Designing an antibody against a flowering-plant SAM domain

A helical leucine, oily and flanked by acidic stretches, is the landmark of this binding site. It belongs to our target, a SAM domain-containing protein from the flowering plants (Mesangiospermae). The binder is an antibody Fv with two chains, VH and VL, each numbered sequentially rather than by an antibody scheme.

Target: MGYGGVKAWLDGLGLSRYAPVFEIHEVDDEVLPLLTLEDLKDMGMGAVGSRRKLYAAIQKPPEDQKRFLSG

Starting design: VH: QVQLQESGPGLVKPSETLSLTCSVSGASVRDHSWIWIRQPAGKGLEWIGRFKYEGPPVYNPSLRSRVTMSVDTSKNQFSLKLTSVTAADTAVYYCARLGQVREGHYSFAYWGQGTLVTVSS VL: DIQMTQSPATLSASVGDRVSITCRASQSVSNILAWYQQKPGKAPKLLIYKISNLQSGVPSRFSGSGSGSEFTLTISSLQPDDFAIYYCQQFSNNLWTFGQGTKVEIK

Computed backbone of the complex, before any changes:
């Protein structure tokens, strides 16, 4: 079970503007928990706040995120 | 050029703790995810665990109760502890770096040379 | 957990042969699917990542294909340097698992 799809997950964080970058780099629900801060920089996320927000959200257990987001 | 080197005792007594360190050069341990793998003689490969800086480690469920990974950022090293060892834990132990979004795509791109750990009295 | 089954377990072939190794997952896996080569006394070496992408420095005679639960490593013209054990590897649900290996040996 994943994050509910990367595009929807980003939208829930107010970061949907980054969805094309995640798609280009083939980041799906399986890849999300593997991303490092360095990966986010390499993907072109220059804004430190957005990068840290995403990194923090990635660390949450998928089951908790799934129930919260879908609930 | 990224290089990884395993170090630690080659012989561990049963019921004791196996401790290994991987020294990293050419990259910072803060920037990547780090892997331990093992291979018993003449057998296949078994993933042990993954550590990502500022994230919780993730371990193979078959070993989770006995495994701890840690990092020493000042020495640019990461480590493995495996408790309560038996002869079944005799293997070559490898450290590795996880691939990145642009290269290796989360496969094991760089490996150490491996170190044999024998569990014997 | 996902089991990865390779076939054949051993493959006897001659230099110049086209050979294929199959890896079957017990259920569908992500695109994080890799192939490794291992020679005696050496660490595994990444050949193919993300199903079909050649790792830097790997000869173009190696190729990967597949989707879902079945994947293939092909060596188009076997060379003396290619006699080794080959492992597939998948990642799903935060777990990496390897196939049991395929030994490619001289016929």
């Amino acid at each position: 079970m994943g994050y509910g799809g990367v595009k929807a997950w980003l939208d829930g964080l107010g970061l949907s503007r980054y969805a094309p970058v995640f798609e280009i780099h083939e980041v799906d629900d399986e890849v999300l928990p593997l991303l490092t801060l360095e990966d986010l920089k390499d993907m072109g996320m220059g804004a430190v706040g957005s990068r840290r927000k995403l990194y923090a959200a990635i660390q949450k257990p998928p089951e908790d995120q799934k129930r919260f987001l879908s609930g | 050029q990224v290089q990884l080197q395993e170090s630690g005792p080659g012989l561990v007594k049963p019921s004791e703790t196996l401790s290994l360190t991987c020294s990293v050069s050419g990259a910072s341990v803060r920037d990547h995810s780090w892997i331990w793998i093992r291979q018993p003689a003449g057998k296949g490969l078994e993933w042990i665990g993954r550590f990502k800086y500022e994230g919780p480690p993730v371990y193979n469920p078959s070993l989770r109760s006995r495994v701890t990974m840690s990092v020493d950022t000042s020495k640019n090293q990461f480590s493995l502890k495996l408790t309560s060892v038996t002869a079944a834990d005799t293997a070559v132990y490898y450290c590795a770096r996880l691939g990145q979004v642009r290269e290796g795509h989360y496969s094991f791109a760089y490996w150490g040379q491996g170190t044999l750990v024998t569990v014997s009295s | 957990d996902i089991q990865m089954t390779q076939s054949p377990a051993t493959l006897s072939a001659s230099v110049g042969d086209r050979v294929s190794i199959t890896c079957r997952a017990s259920q569908s896996v992500s695109n994080i699917l890799a192939w490794y080569q291992q020679k005696p006394g050496k660490a595994p070496k990444l050949l193919i990542y993300k199903i079909s992408n050649l790792q830097s420095g790997v000869p173009s005679r190696f190729s990967g294909s597949g989707s879902g639960s079945e994947f293939t490593l092909t060596i188009s013209s076997l060379q003396p340097d290619d006699f080794a054990i080959y492992y597939c590897q998948q990642f799903s649900n935060n777990l990496w698992t390897f196939g049991q290996g395929t030994k490619v040996e001289i016929k």

The leucine is the target's Leu34, and in the starting design VH Arg50 and Tyr106 meet VL Phe91 and Trp96 around it. Every structure and effect here is a model's prediction, untested by experiment. Each mutant is built from, and compared with, the best design so far.

1. Which way does affinity move with VH K52Q plus VL K50A? Prediction: downward. In CDR-H2, Lys52 hydrogen-bonds to the target backbone at Pro33 and Leu35, while glutamine keeps only the Leu35 bond. In CDR-L2, alanine gives up Lys50's salt bridge to target Glu26. Both remove positive charge facing an acidic site, and either could be responsible.

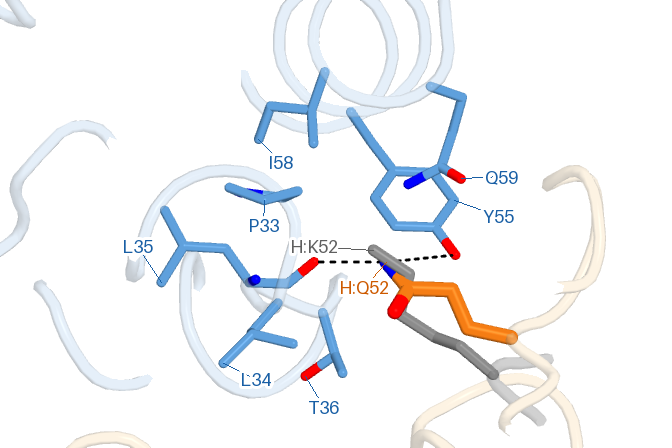
VH K52Q near target Pro33, Leu35 and Tyr55, with the old side chain gray, the new one orange and target residues blue. Only one of the repeated predictions is pictured each time, with dashes for its possible hydrogen bonds; the text counts only contacts that most of the models share.

2. Does the mutant with VH E54P and V101I lose affinity? Prediction: yes, heavily. No reliable bound structure emerges. Proline cannot replace Glu54's salt bridge to target Arg52, and isoleucine adds bulk where CDR-H3's Val101 rests against target His25, Asp39 and Met43. Their effects cannot be separated.

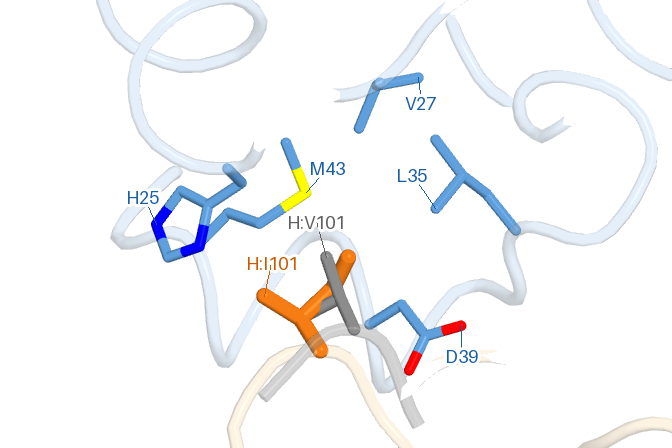
VH V101I beside target His25, Asp39 and Met43.

3. How does VL S92N look for binding? Prediction: very poor. Ser92, in CDR-L3, only grazes target Glu30, yet the mutant cannot be placed with confidence. So faint a contact does not explain the drop.

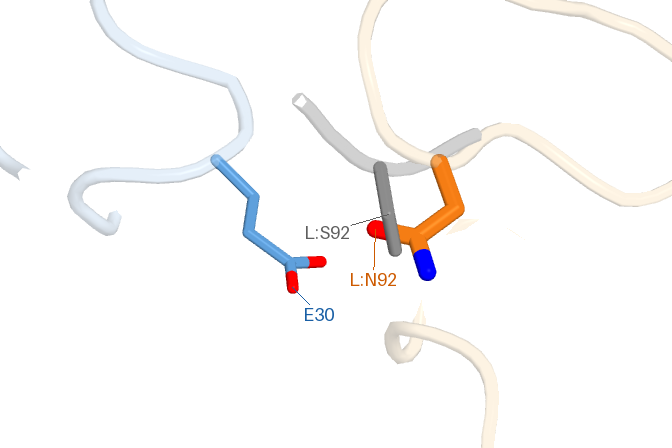
VL S92N near target Glu30.

4. How should we rate VL F91M for binding? Prediction: very harmful, most likely. Phe91 lies against target Glu30 and Leu34, and with methionine the binding mode becomes uncertain. A flexible chain may be a poor stand-in for a flat, rigid ring, even though both are hydrophobic.

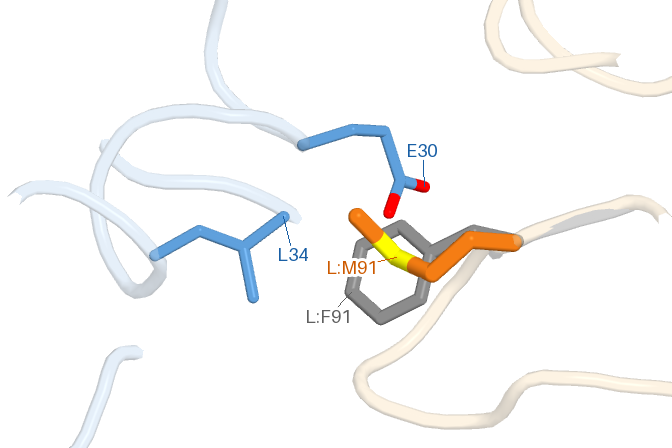
VL F91M, overlaid on the earlier pose, with target Glu30 and Leu34.

5. Where does VH E54F take affinity? Prediction: downward. Phenylalanine finds a contact with target Tyr55 but forfeits the salt bridge to target Arg52. The charge pair seems to be worth more than the ring contact.

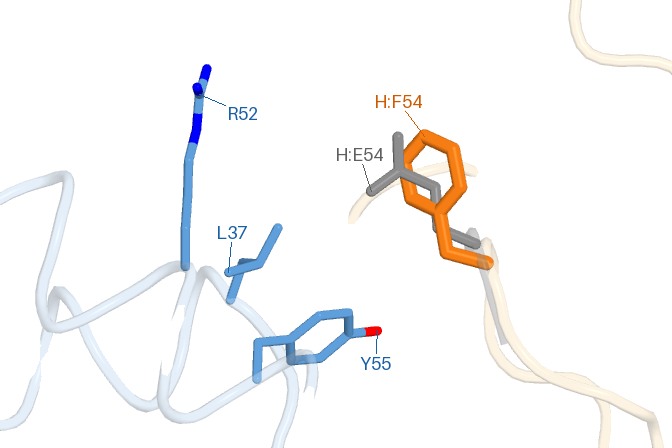
VH E54F with target Leu37, Arg52 and Tyr55.

6. Do VH G55A and VL I32K together cost affinity? Prediction: no, affinity rises. Alanine settles against target Gln59, which glycine only brushed. In CDR-L1, lysine keeps isoleucine's contact with target Val31 and adds a salt bridge to Asp28, although VH Tyr106 loses touch with target Leu34 and Asp39. Either substitution could supply the gain, and both carry forward in the best design so far.

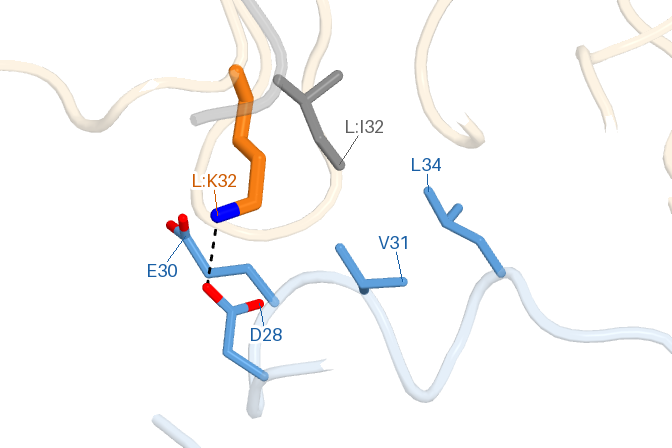
VL I32K among target Asp28, Glu30, Val31 and Leu34.

7. What is the outlook for binding with VL K32Y? Prediction: very poor. The model finds no convincing complex. Tyrosine cannot form lysine's salt bridge to target Asp28, and since uncharged isoleucine did allow a bound structure, the ring's bulk may matter too.

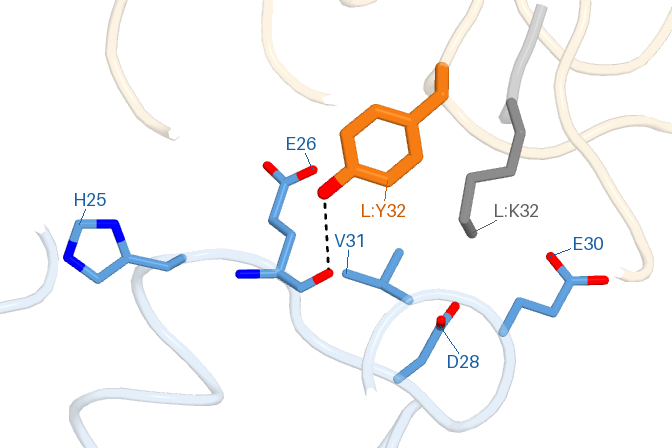
VL K32Y near target Asp28, Glu30 and Val31.

8. How does VL N94R rate for binding? Prediction: neutral, most likely. Asn94, in CDR-L3, just skims target Pro33, and arginine makes no lasting contact. Nearby, some contacts appear and others vanish. With no clear gain, Asn94 stays.

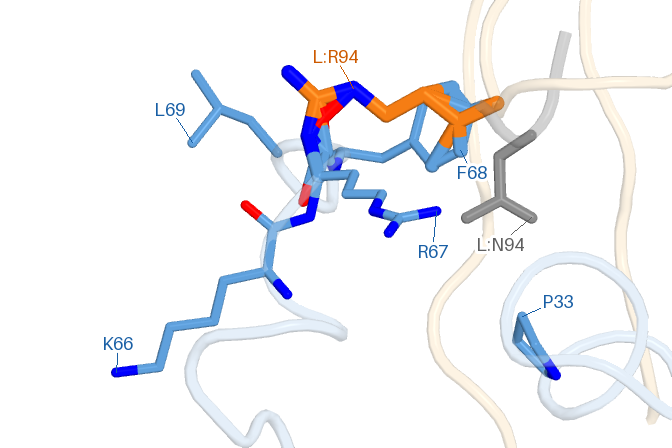
VL N94R with target Pro33 and residues Lys66 to Leu69.

9. In which direction does VH A55R move affinity? Prediction: sharply downward. Alanine sits against target Gln59, whereas the arginine mutant has no dependable docking arrangement. A long, charged side chain may not fit there.

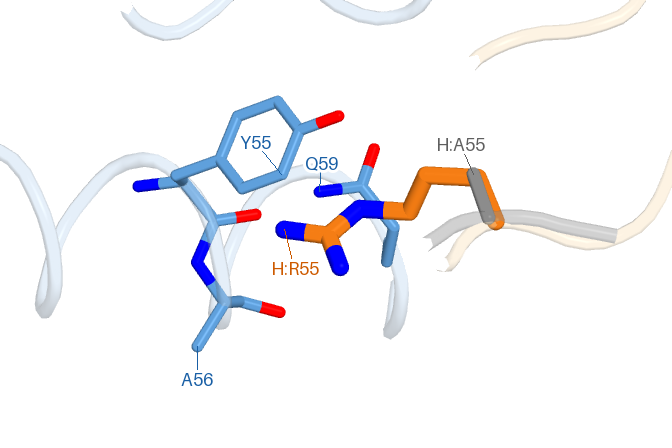
VH A55R, overlaid on the earlier pose, with target Tyr55, Ala56 and Gln59.

10. Does the VH A55I mutant lose affinity? Prediction: yes, affinity is lost. Isoleucine still touches target Gln59, but contacts rearrange elsewhere, with VH Asp31 leaving target Thr36 and Glu38. Together with the arginine result, this suggests the position suits a small residue.

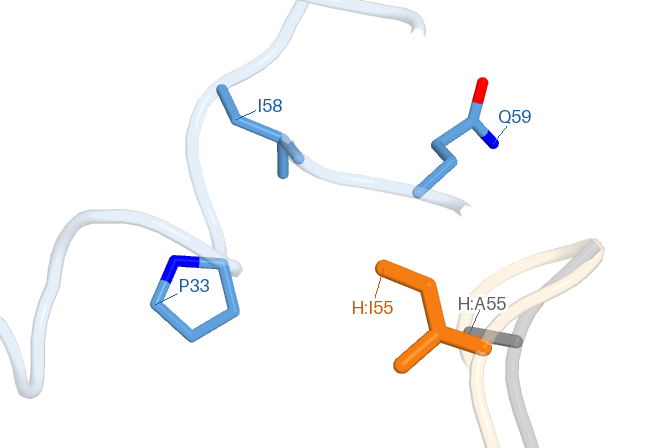
VH A55I near target Pro33, Ile58 and Gln59, with the old binder overlaid on the new pose.

11. How do VH K52R and H105Y look together for binding? Prediction: unremarkable, with binding about unchanged. Arginine keeps lysine's hydrogen bonds and adds bonds to target Tyr55 and the Leu34 backbone. In CDR-H3, tyrosine keeps histidine's contact with target Val31 and reaches Leu35 and the His25 backbone. But the pose shifts and VH Asp31 loses contacts, perhaps offsetting the additions. Neither substitution is kept.

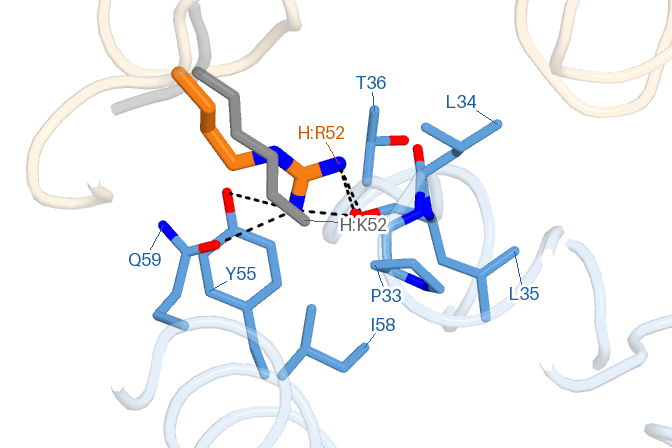
VH K52R near target Pro33, Leu34, Leu35 and Tyr55, with the old binder overlaid on the new pose.

12. What rating does VH R102L earn for binding? Prediction: strongly beneficial, most likely. Arg102, in CDR-H3, leans on target Asp42 and hydrogen-bonds to its backbone. Leucine instead nestles against target His25, Asp39 and Met43, and its own backbone bonds to His25. VH Val101 and Tyr106 now also meet target Leu34. Despite the acids nearby, this patch seems to prefer a hydrophobic side chain. The mutant becomes the best design so far.

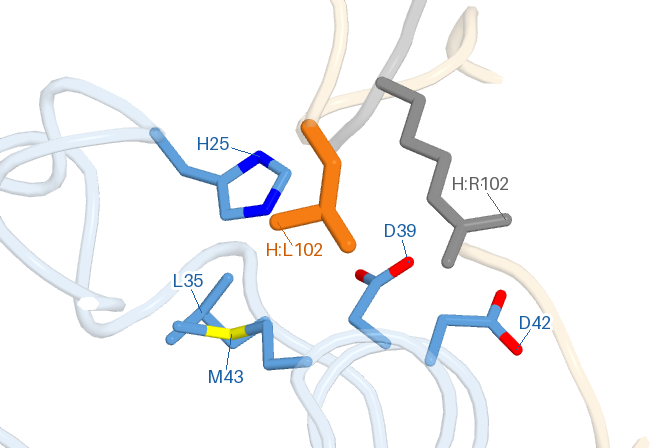
VH R102L with target His25, Asp39, Asp42 and Met43.

13. Which way does affinity go with VH D31N plus VL N94K? Prediction: far downward. In CDR-H1, asparagine removes a like-charge pairing with target Glu38, but also loses that contact, bonding through its backbone to Thr36 instead. VL Asn94 by now rests against target Pro33, which lysine only brushes. These lost contacts may matter, but the blame cannot be divided.

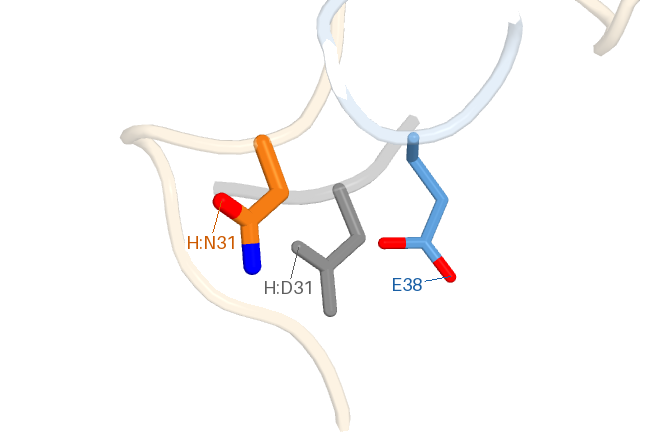
VH D31N near target Glu38.

14. Is affinity lost with VH R50V and V101W? Prediction: yes, a great deal. Valine drops Arg50's faint contact with target Pro33. Tryptophan gives up Val101's contact with target Leu34 for His25 and Asp39, and VH Leu102 loses its bond to His25. The large ring may crowd its neighbor, though R50V could contribute too.

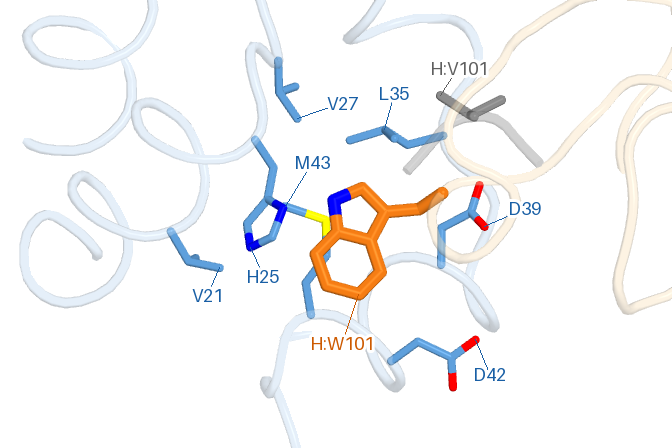
VH V101W with target His25, Leu35, Asp39 and Met43.

15. How does binding look with VL N94E? Prediction: very poor. Glutamate loses asparagine's contact with target Pro33, and VL Phe91 comes away from Leu34. Arginine was tolerated when Asn94 hardly reached Pro33, so the position may matter more in the current design. Negative charge may also be unwelcome near this acidic surface.

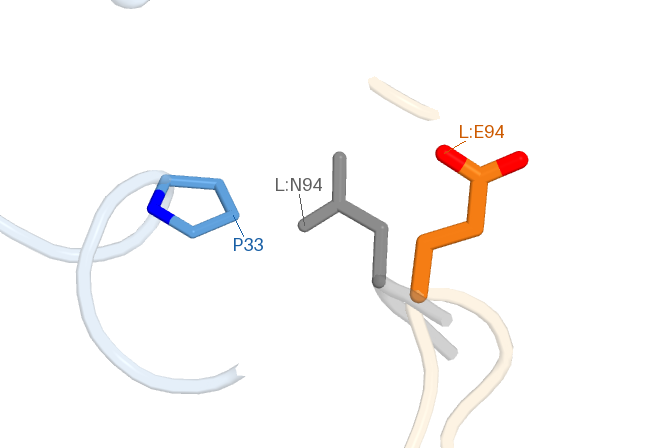
VL N94E near target Pro33.

16. How would you rate VH Y106Q with VL F91E for binding? Prediction: very harmful, most likely. No trustworthy complex results. Both original rings touch target Leu34, and Tyr106 also covers Val31. Polar replacements probably suit this hydrophobic spot badly, though the pair does not reveal which matters more.

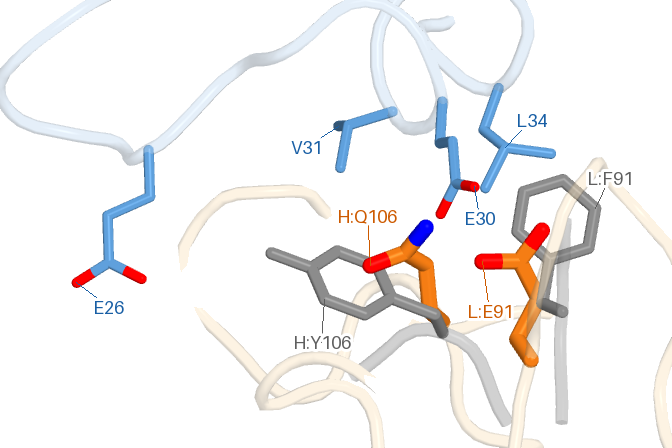
VH Y106Q and VL F91E with target Glu26, Glu30, Val31 and Leu34.

17. What does VH Y106R do to affinity? Prediction: it moves downward. Arginine still touches target Leu34 and gains a salt bridge to Glu30, but loses tyrosine's contact with Val31. The bridge from VL Lys32 to target Asp28 and the bond from VH Leu102 to target His25 also go. The new charge pair apparently cannot make up for these losses.

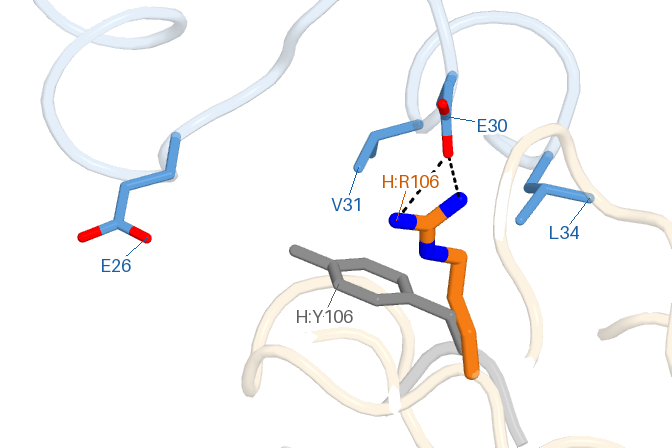
VH Y106R with target Glu30, Val31 and Leu34.

18. Does the mutant with VH E54M and VL N31R lose affinity? Prediction: yes, affinity falls. In CDR-L1, arginine turns a glancing contact with target Glu26 into a salt bridge. Methionine, however, abandons the bridge to target Arg52, and the pose shifts. That echoes E54F, although this pair isolates neither substitution.

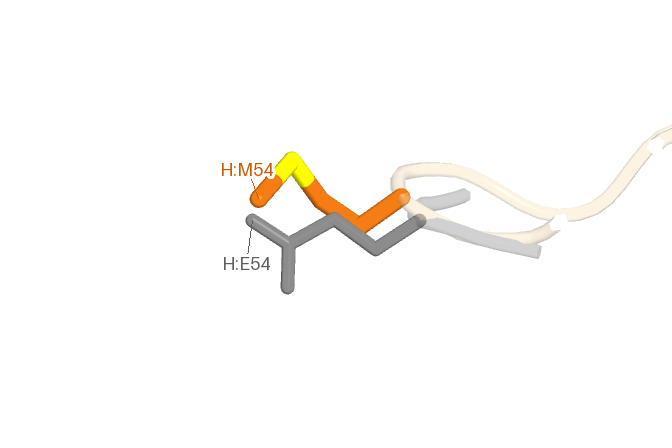
VH E54M, with the old binder overlaid on the new pose and no target residue close enough to draw.

The best design overall is mutant 12, carrying VH G55A, VH R102L and VL I32K. It has a confidently modelled interface and is predicted to bind far better than the start.

Final design: VH: QVQLQESGPGLVKPSETLSLTCSVSGASVRDHSWIWIRQPAGKGLEWIGRFKYEAPPVYNPSLRSRVTMSVDTSKNQFSLKLTSVTAADTAVYYCARLGQVLEGHYSFAYWGQGTLVTVSS VL: DIQMTQSPATLSASVGDRVSITCRASQSVSNKLAWYQQKPGKAPKLLIYKISNLQSGVPSRFSGSGSGSEFTLTISSLQPDDFAIYYCQQFSNNLWTFGQGTKVEIK

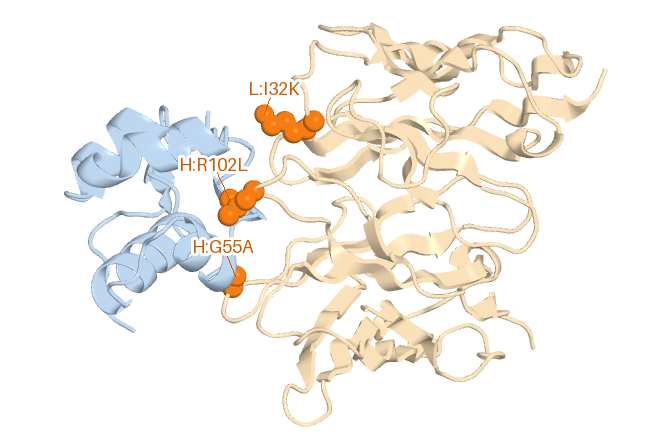
The final complex, with the target pale blue, the binder pale orange and side chains that differ from the start as orange spheres.

So what does this target want? The predictions favor hydrophobic cover for its Leu34, provided by the rings of VH Tyr106, VL Phe91 and VL Trp96, along with VH Leu98 and Val101. They also favor leucine at VH 102, against target His25, Asp39 and Met43, the clearest gain from a single substitution.

Around that core, the favored design pairs opposite charges: VL Lys32 with target Asp28 and Glu30, VL Lys50 with target Glu26, and VH Glu54 with target Arg52. VH Lys52 donates hydrogen bonds to the target backbone, a small residue at VH 55 fits beside target Gln59, and VL Asn94 rests against target Pro33.

The predictions argue against bulk at VH 55, a large ring at VL 32, glutamate at VL 94, asparagine at VL 92, and replacing VH Glu54, VH Tyr106 or VL Phe91. Although the site is acidic, they do not favor adding positive charge indiscriminately.